A nanobody against a HEAT repeat domain-containing protein

The site on this HEAT repeat domain-containing protein from Thermodesulfobacteriota posed a problem of mixed chemistry. Its helices and strands placed nonpolar side chains close to glutamates, glutamines and an arginine, so a binder had to cover greasy surface while accommodating polar groups that would otherwise face water.

The target sequence was: MGSRAIKARVLELLRGQDLGPMRHELALLPPKDAVNALFPLICREEPSLRWRAITCMGEAVARLAEIEMEEARIVMRRFLWSLNDESGGIGWGVPEALAESMCHHPVLAKEYAHMLISYMREDGEEICQDGNYIEHPLLQRGVLWGMARLSGCRPELLREKGAGADIPPYLHTKDAETRASAIVACGNLYLTATEATLRQLALDSAPVTLYGEGKFQTTTVGELAQAALERMNE

The starting nanobody was: EVQLVESGGGVVQPGGSLRLSCVASRIDFILKHVAWYRQTPGNQRDWLATIYLLLPDRYADSVKGRFTVSRDNAKNTVYLQMNSLRPEDTALYYCRDVITDYWGQGTLVTVSS

Backbone model:
Amino acid sequence: MGSRAIKARVLELLRGQDLGPMRHELALLPPKDAVNALFPLICREEPSLRWRAITCMGEAVARLAEIEMEEARIVMRRFLWSLNDESGGIGWGVPEALAESMCHHPVLAKEYAHMLISYMREDGEEICQDGNYIEHPLLQRGVLWGMARLSGCRPELLREKGAGADIPPYLHTKDAETRASAIVACGNLYLTATEATLRQLALDSAPVTLYGEGKFQTTTVGELAQAALERMNE
Amino acid sequence: EVQLVESGGGVVQPGGSLRLSCVASRIDFILKHVAWYRQTPGNQRDWLATIYLLLPDRYADSVKGRFTVSRDNAKNTVYLQMNSLRPEDTALYYCRDVITDYWGQGTLVTVSS
């Protein structure tokens, strides 16, 4: 099957109705071919297509890592380069794809989680210049979604890397989706120091739609803050 | 104004399985964060598990590995799958909406020979 045919097949599968059969069929493709076909789709404007591509990309990168780890590392570095100011692109969908890949493969998580965390950080003291702060609202939204995703699948790793200190400032951002992702991460990491802020956010009626568990989930910032508080106190 | 409704209770032998369902009395009330409890005569209600929207589910140690929460958003229904049931699981089982504190009236589960 040629490269154009694989790209056409992947696009057809992502536009199907059933998530389970779609993922099954994509898993039958050689993982490197699947990754290459998915790469242009993780940034598409159509949300259903973009999020299905992000989901499948994480799975395909993890399958590639199981077969040939260095090829998966090359893909991870392509993601990182896509977020570089000099790449000429915006890198939309890339923080999400990084997080999905790390959720599906523990070695990739151990090696690359620090990079996703770094996008939340300004450059620090001279010795600890580990910040690669991303200001662009769409990318920042993706970074916080990625942190929420990782906090669910790799909470111990994120605690070990000190991510709990980086997340709370994002509870105050103007973008409701970014605030919602920060709330999820606070709840998943049990960041009890944020309880007072979360109680204030419980009054925030801003509607949000977030991708999770294979679907778009509609709620409000306030409802999510209440749920996170409940989870922390149980 | 809103009542939750549990169903799926019944009599089952030790080692058996049951699936409980939780729905809302009003079609326009969307279940998002739902907790399951059980109560035996003379005791307080015990928390068992909670399913969250966008946050990981939680389980009490007494049921972890045996009980699973899940949802079907198309049916606006939350489930409690109970496997490897024991006589001590005999209780009245309730669901509760975490945000509004609406409760159901409960469904009885009896595990006996």
């Amino acid at each position: 099957m040629g490269s154009r045919a694989i790209k056409a097949r992947v696009l057809e599968l992502l536009r199907g109705q059933d998530l389970g059969p779609m993922r099954h069929e994509l898993a039958l493709l050689p993982p490197k071919d699947a990754v290459n076909a998915l790469f242009p789709l993780i940034c598409r404007e159509e949300p259903s297509l973009r999020w299905r591509a992000i989901t499948c990309m994480g799975e395909a990168v993890a399958r590639l890592a199981e077969i040939e780890m260095e090829e998966a590392r090359i893909v991870m570095r392509r993601f990182l380069w896509s977020l570089n100011d000099e790449s000429g692109g915006i890198g939309w969908g890339v923080p999400e794809a990084l997080a999905e890949s790390m959720c599906h493969h523990p070695v990739l998580a151990k090696e690359y989680a620090h990079m996703l965390i770094s996008y939340m950080r300004e450059d620090g003291e001279e010795i600890c210049q580990d910040g690669n702060y991303i200001e662009h609202p769409l990318l920042q939204r993706g970074v916080l979604w990625g942190m929420a995703r990782l906090s669910g699948c790799r909470p111990e790793l994120l605690r070990e890397k000190g991510a709990g200190a980086d997340i709370p400032p994002y509870l105050h951002t103007k973008d409701a989706e970014t605030r919602a992702s920060a709330i999820v991460a606070c709840g998943n990491l049990y960041l009890t120091a944020t309880e007072a802020t979360l109680r204030q956010l419980a009054l925030d009626s801003a509607p949000v739609t977030l991708y999770g568990e294979g679907k778009f989930q509609t709620t409000t910032v306030g409802e999510l803050a209440q749920a996170a508080l409940e989870r922390m106190n149980e | 104004e809103v009542q939750l409704v549990e169903s799926g209770g019944g009599v089952v032998q030790p080692g058996g399985s049951l699936r409980l369902s939780c729905v809302a009395s009003r079609i326009d009330f969307i279940l998002k964060h739902v907790a399951w409890y059980r109560q035996t005569p003379g005791n307080q209600r015990d928390w068992l598990a909670t399913i969250y929207l966008l946050l990981p589910d939680r389980y009490a140690d007494s049921v972890k590995g045996r009980f699973t929460v899940s949802r079907d958003n198309a049916k606006n229904t939350v489930y409690l799958q109970m496997n490897s049931l024991r006589p001590e699981d005999t209780a009245l089982y309730y669901c509760r909406d975490v945000i509004t504190d609406y409760w159901g009236q409960g469904t009885l589960v009896t595990v006996s020979s």

Every structure and binding outcome here came from prediction rather than measurement. Residues are numbered sequentially along each chain, without an antibody numbering scheme.

The first candidate combined p.Tyr52Arg and p.Leu55Arg in CDR2 and was expected to hurt binding badly. In the starting design, the initial baseline, binder Tyr52 lay against target Arg231, while Leu55 sat among target Val184, Gly187, Ala227, Ala228 and Arg231. No reliable pose emerged. Bringing positive charges to a largely nonpolar patch beside an arginine was a plausible cause, though the replacements were not separated.

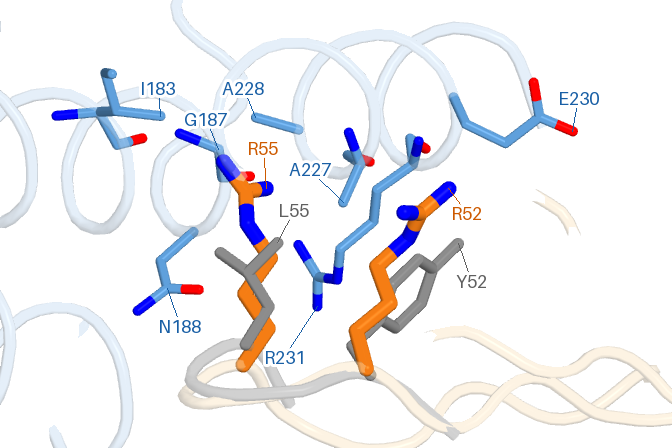
Binder p.Tyr52Arg and p.Leu55Arg are laid onto the earlier pose near target Ala227 and Arg231, with old side chains gray, new ones orange and target residues blue. These views use one predicted model apiece and draw its polar contacts as dashes; the discussion ignores those that don't recur across predictions.

Pairing p.Leu55Asp with p.Arg96Tyr was also expected to hurt severely, and the complex could not be modelled with confidence. Aspartate put a carboxylate where leucine had covered nonpolar surface, and tyrosine could not reproduce the salt bridge from CDR3 Arg96 to target Glu230. Either might have been responsible.

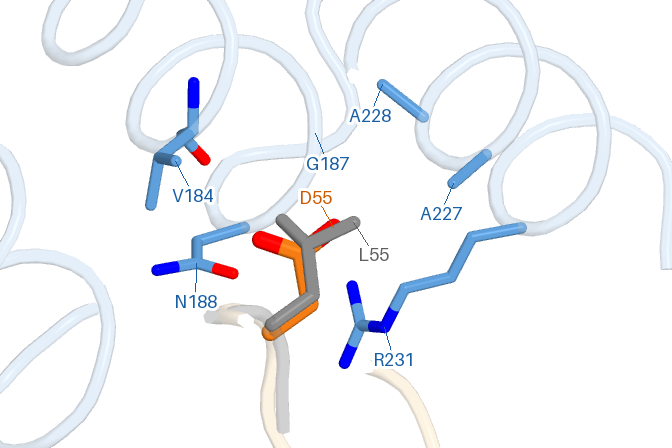
Binder p.Leu55Asp is laid onto the earlier pose near target Val184, Ala228 and Arg231.

With p.Leu53Tyr and p.Ile99Arg, the prediction was again for great harm. Binder Leu53 had rested on the target strand at Gln217 and Thr219, and CDR3 Ile99 on helical Gln226 and Ala227. Both aliphatic side chains gave way to larger, more polar ones, but without a credible pose their effects could not be traced.

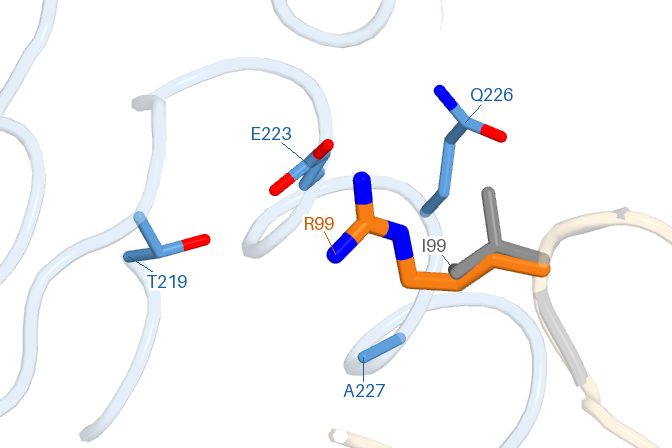
Binder p.Ile99Arg is laid onto the earlier pose near target Glu223, Gln226 and Ala227.

The single replacement p.Leu55Phe was expected to help substantially. Phenylalanine touched the same target residues as leucine, while neighboring binder Pro56 traded its packing against target Asn188 and Arg231 for Gly152. Glycine and alanine leave room on a helix face, and the broad ring probably filled that hollow more completely. This candidate became the baseline.

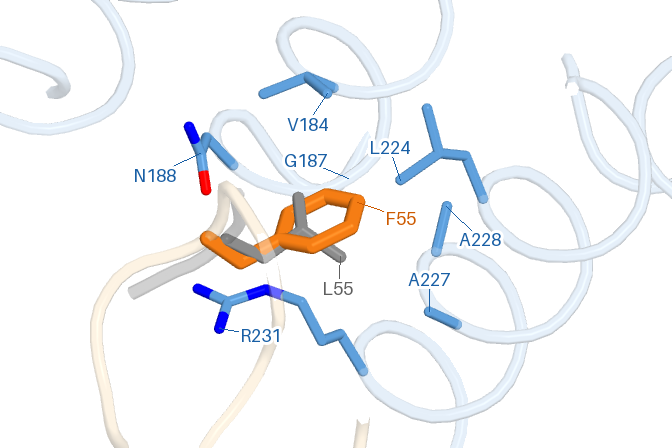
Binder p.Leu55Phe is shown among target Val184, Gly187, Ala227, Ala228 and Arg231.

At the same position, p.Phe55Asp was expected to hurt heavily. No dependable pose remained. Although target Arg231 offered a possible partner, the short carboxylate would have had to shed water among valine, glycine and alanines, probably at too high a cost.

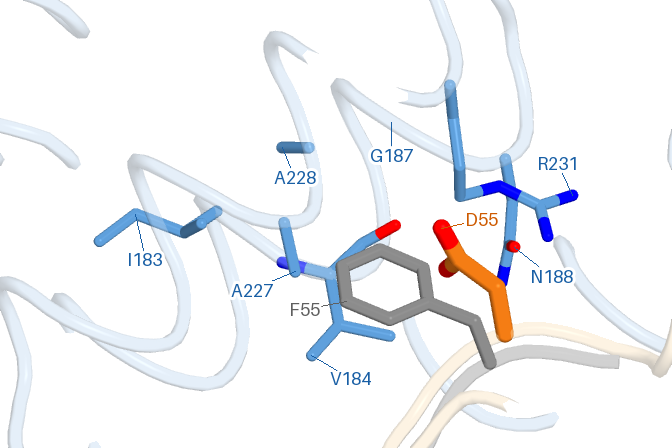
Binder p.Phe55Asp is laid onto the earlier pose near target Val184, Ala228 and Arg231.

A large predicted penalty followed from p.Tyr52Phe with p.Phe55Ile. Binder Phe52 kept tyrosine's contacts with target Ala227 and Arg231 and added Glu230. Ile55, however, no longer reached target Gly187 or Ala228, and binder Ile99 lost target Ala227. Poorer filling by the branched side chain was a reasonable explanation, although removing the tyrosine hydroxyl could have contributed.

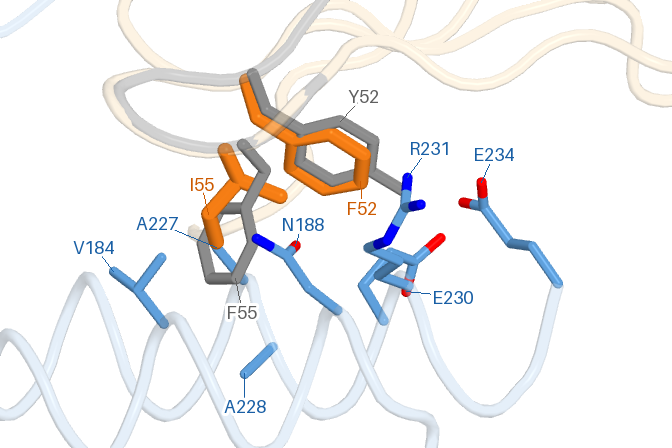
Binder p.Phe55Ile and p.Tyr52Phe are shown near target Val184, Ala227, Glu230 and Arg231.

Next came p.Leu54Asn, which was expected to hurt sharply. Binder Leu54 had nestled between Leu210 and Gln217 of the target's strands and helical Leu224. Asparagine is similar in size but polar, and the lack of a convincing pose suggested that contact with those leucines needed hydrocarbon.

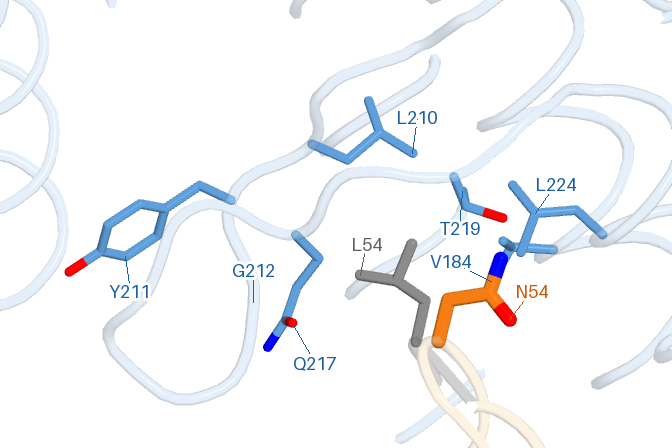
Binder p.Leu54Asn is laid onto the earlier pose near target Leu210, Gln217 and Leu224.

The replacement p.Leu54Phe was expected to hurt too, though less drastically. The ring retained leucine's partners and added target Thr219, so the contacts alone did not explain the decline. Perhaps this space suited the shape of leucine better than a rigid ring.

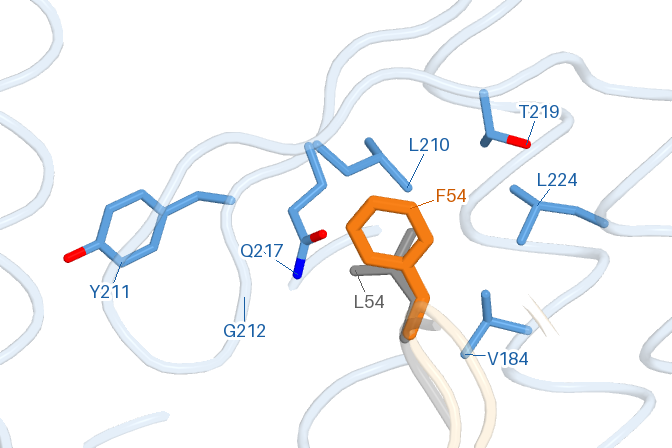
Binder p.Leu54Phe is shown beside target Leu210, Gln217, Thr219 and Leu224.

Together, p.His33Tyr and p.Pro56Val were expected to help. In CDR1, histidine had touched only target Ala227, whereas tyrosine also reached Leu224 and hydrogen bonded to Thr219. Binder Val56 kept proline's contact with target Gly152 and its backbone hydrogen bond to Arg231, and added a backbone bond to Asn188. Binder Phe55 now also met target Ile183 and Leu224, while Leu53 left the target strand and Ile99 lost target Ala227. Tyrosine's reach or a backbone freed from the proline ring could have accounted for the gain. Both replacements joined Phe55 in the new baseline.

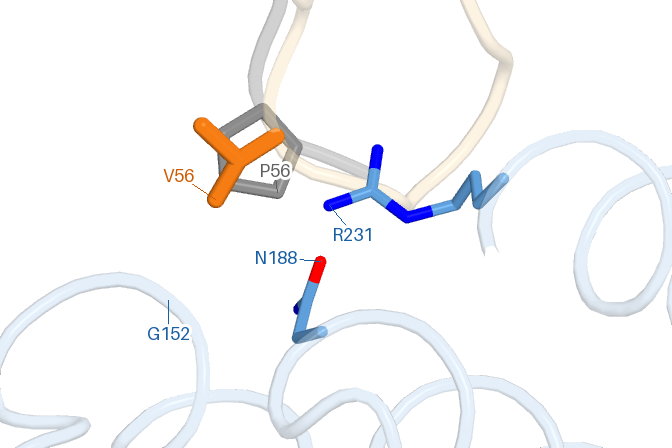
Binder p.Pro56Val is shown beside target Gly152, Asn188 and Arg231.

For p.Tyr52Gln, predicted binding was essentially unchanged. Binder Tyr52 had by now formed a hydrogen bond to target Glu230; glutamine bonded instead to the backbone of Ala227 and still lay against Ala227 and Arg231. Binder Lys32 lost its salt bridge to target Glu223, while Tyr33, Leu53 and Val56 gained contacts. The ring seemed dispensable, but the baseline kept tyrosine.

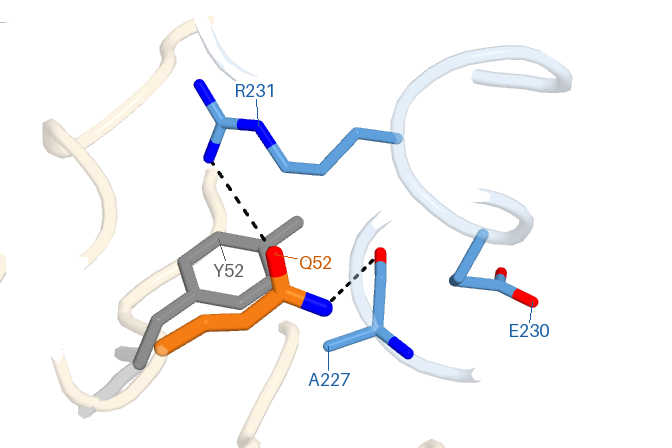
Binder p.Tyr52Gln is shown beside target Ala227, Glu230 and Arg231.

On its own, p.Ile99Arg was expected to hurt greatly. Isoleucine had leaned on target Glu223 and Gln226; arginine made a salt bridge with Glu223 but left Gln226. Binder Tyr33 also lost its hydrogen bond to target Thr219 and its contact with Leu224. The new ion pair, along with added contacts from binder Leu53 and Val56, apparently could not repay those losses.

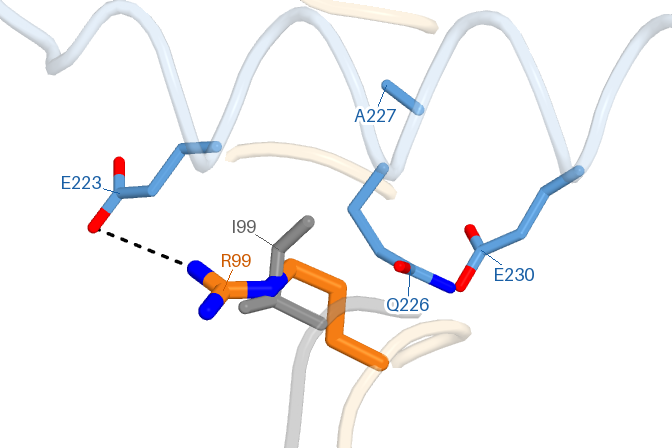
Binder p.Ile99Arg is shown near target Glu223, Gln226 and Glu230.

The candidate carrying p.Arg58Tyr was expected to hurt markedly. In the baseline, CDR2 Arg58 formed a salt bridge with target Glu230 and lay along Arg231 and Glu234. Tyrosine touched only Tyr190, in a target loop, suggesting that a neutral ring was a poor match for this acidic edge.

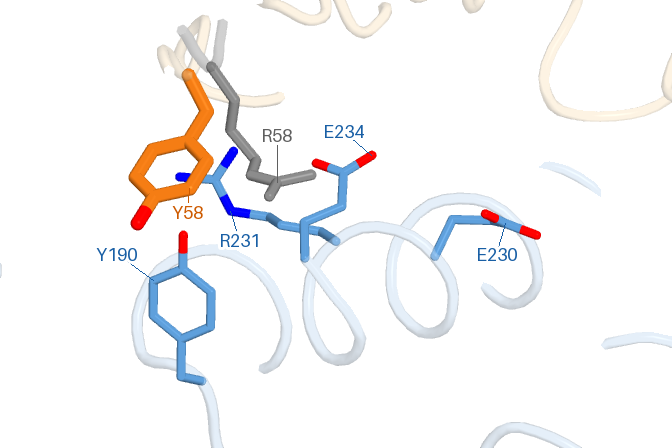
Binder p.Arg58Tyr is shown near target Tyr190, Glu230, Arg231 and Glu234.

Combining p.Tyr33Ile with p.Leu54Tyr brought a steep predicted loss. Binder Ile33 retained only target Ala227, giving up Leu224 and the Thr219 hydrogen bond. Binder Tyr54 met target Val184, Leu210 and Leu224 and formed hydrogen bonds with the backbone at Leu210 and Gln217; binder Phe55 and Asn73 also gained contacts. The shorter side chain at 33 and another ring at 54 were both plausible liabilities.

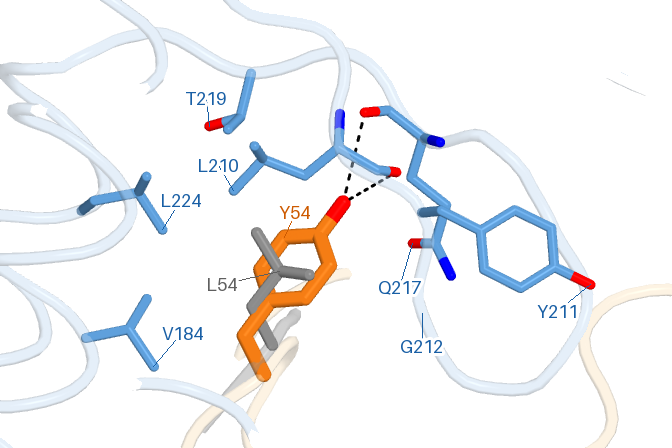
Binder p.Leu54Tyr is shown near target Val184, Leu210, Gln217 and Leu224.

The replacement p.Arg58Lys was expected neither to help nor to hurt appreciably. Lysine gave up the salt bridge to target Glu230, but touched Tyr190 and Glu234 and hydrogen bonded to the backbone of Arg231 and Glu234. Binder Trp47 gained a hydrogen bond to target Glu234. Set beside the tyrosine result, this suggested that a flexible positive side chain mattered more than a particular ion pair. The baseline retained arginine.

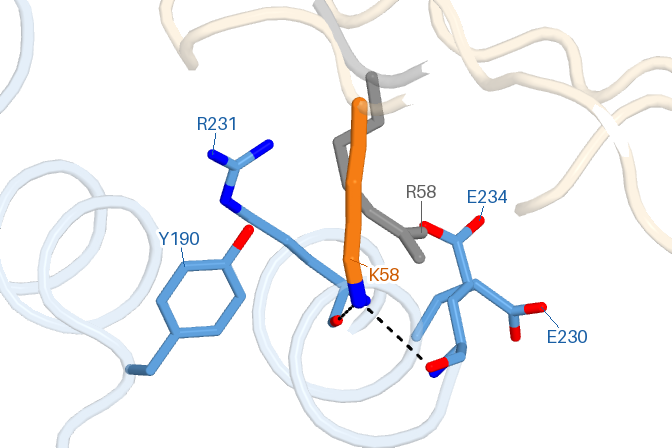
Binder p.Arg58Lys is shown near target Tyr190, Arg231 and Glu234.

Making p.Tyr52Arg alongside p.Ile99Val was expected to hurt badly, and no trustworthy pose was found. Arginine at binder position 52 may have been repelled by target Arg231, while valine shortened the side chain that had reached target Glu223 and Gln226. Neither could be blamed individually.

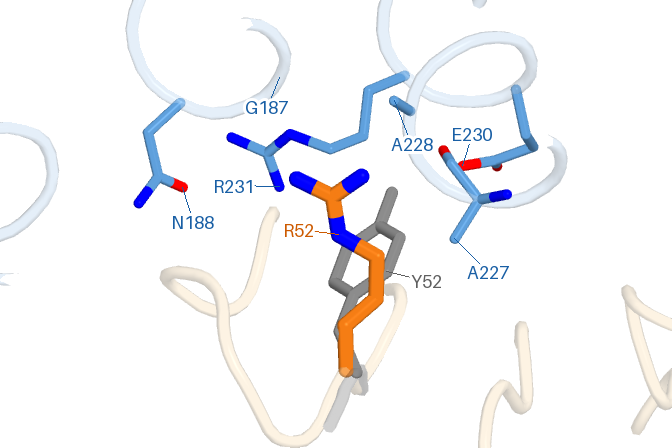
Binder p.Tyr52Arg is laid onto the earlier pose near target Ala227, Glu230 and Arg231.

The best design overall carried p.His33Tyr, p.Leu55Phe and p.Pro56Val. Its interface was modelled confidently, and it was predicted to bind far better than the start.

Its sequence was: EVQLVESGGGVVQPGGSLRLSCVASRIDFILKYVAWYRQTPGNQRDWLATIYLLFVDRYADSVKGRFTVSRDNAKNTVYLQMNSLRPEDTALYYCRDVITDYWGQGTLVTVSS

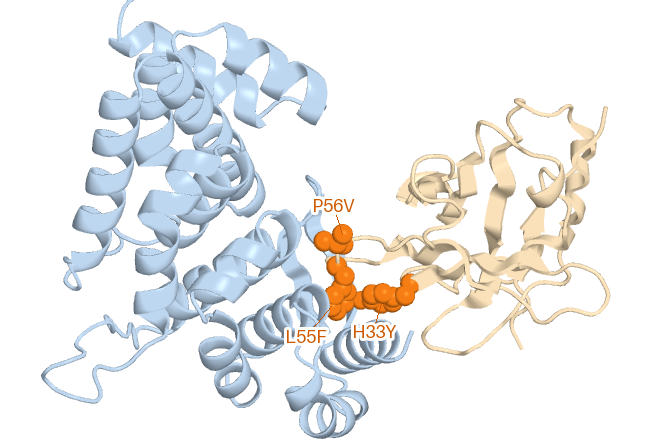
The final complex is shown with the target pale blue, the binder pale orange and the side chains that differ from the start as orange spheres.

The predictions favored a nonpolar core in the binder's CDR2, with phenylalanine at 55 filling the hollow between the target helices and leucine at 54 against target Leu210 and Leu224. Around it they favored Tyr33 reaching target Thr219 and Val56 making backbone hydrogen bonds, though these were supported only as a pair. Binder position 58 did best with arginine or lysine near the target glutamates, 52 accepted tyrosine or glutamine, and 99 preferred isoleucine to arginine. They argued against charge at 55, asparagine or an aromatic ring at 54, tyrosine at 58 and, less certainly, arginine at 52. An extra contact or salt bridge was not in itself a sign of better predicted binding.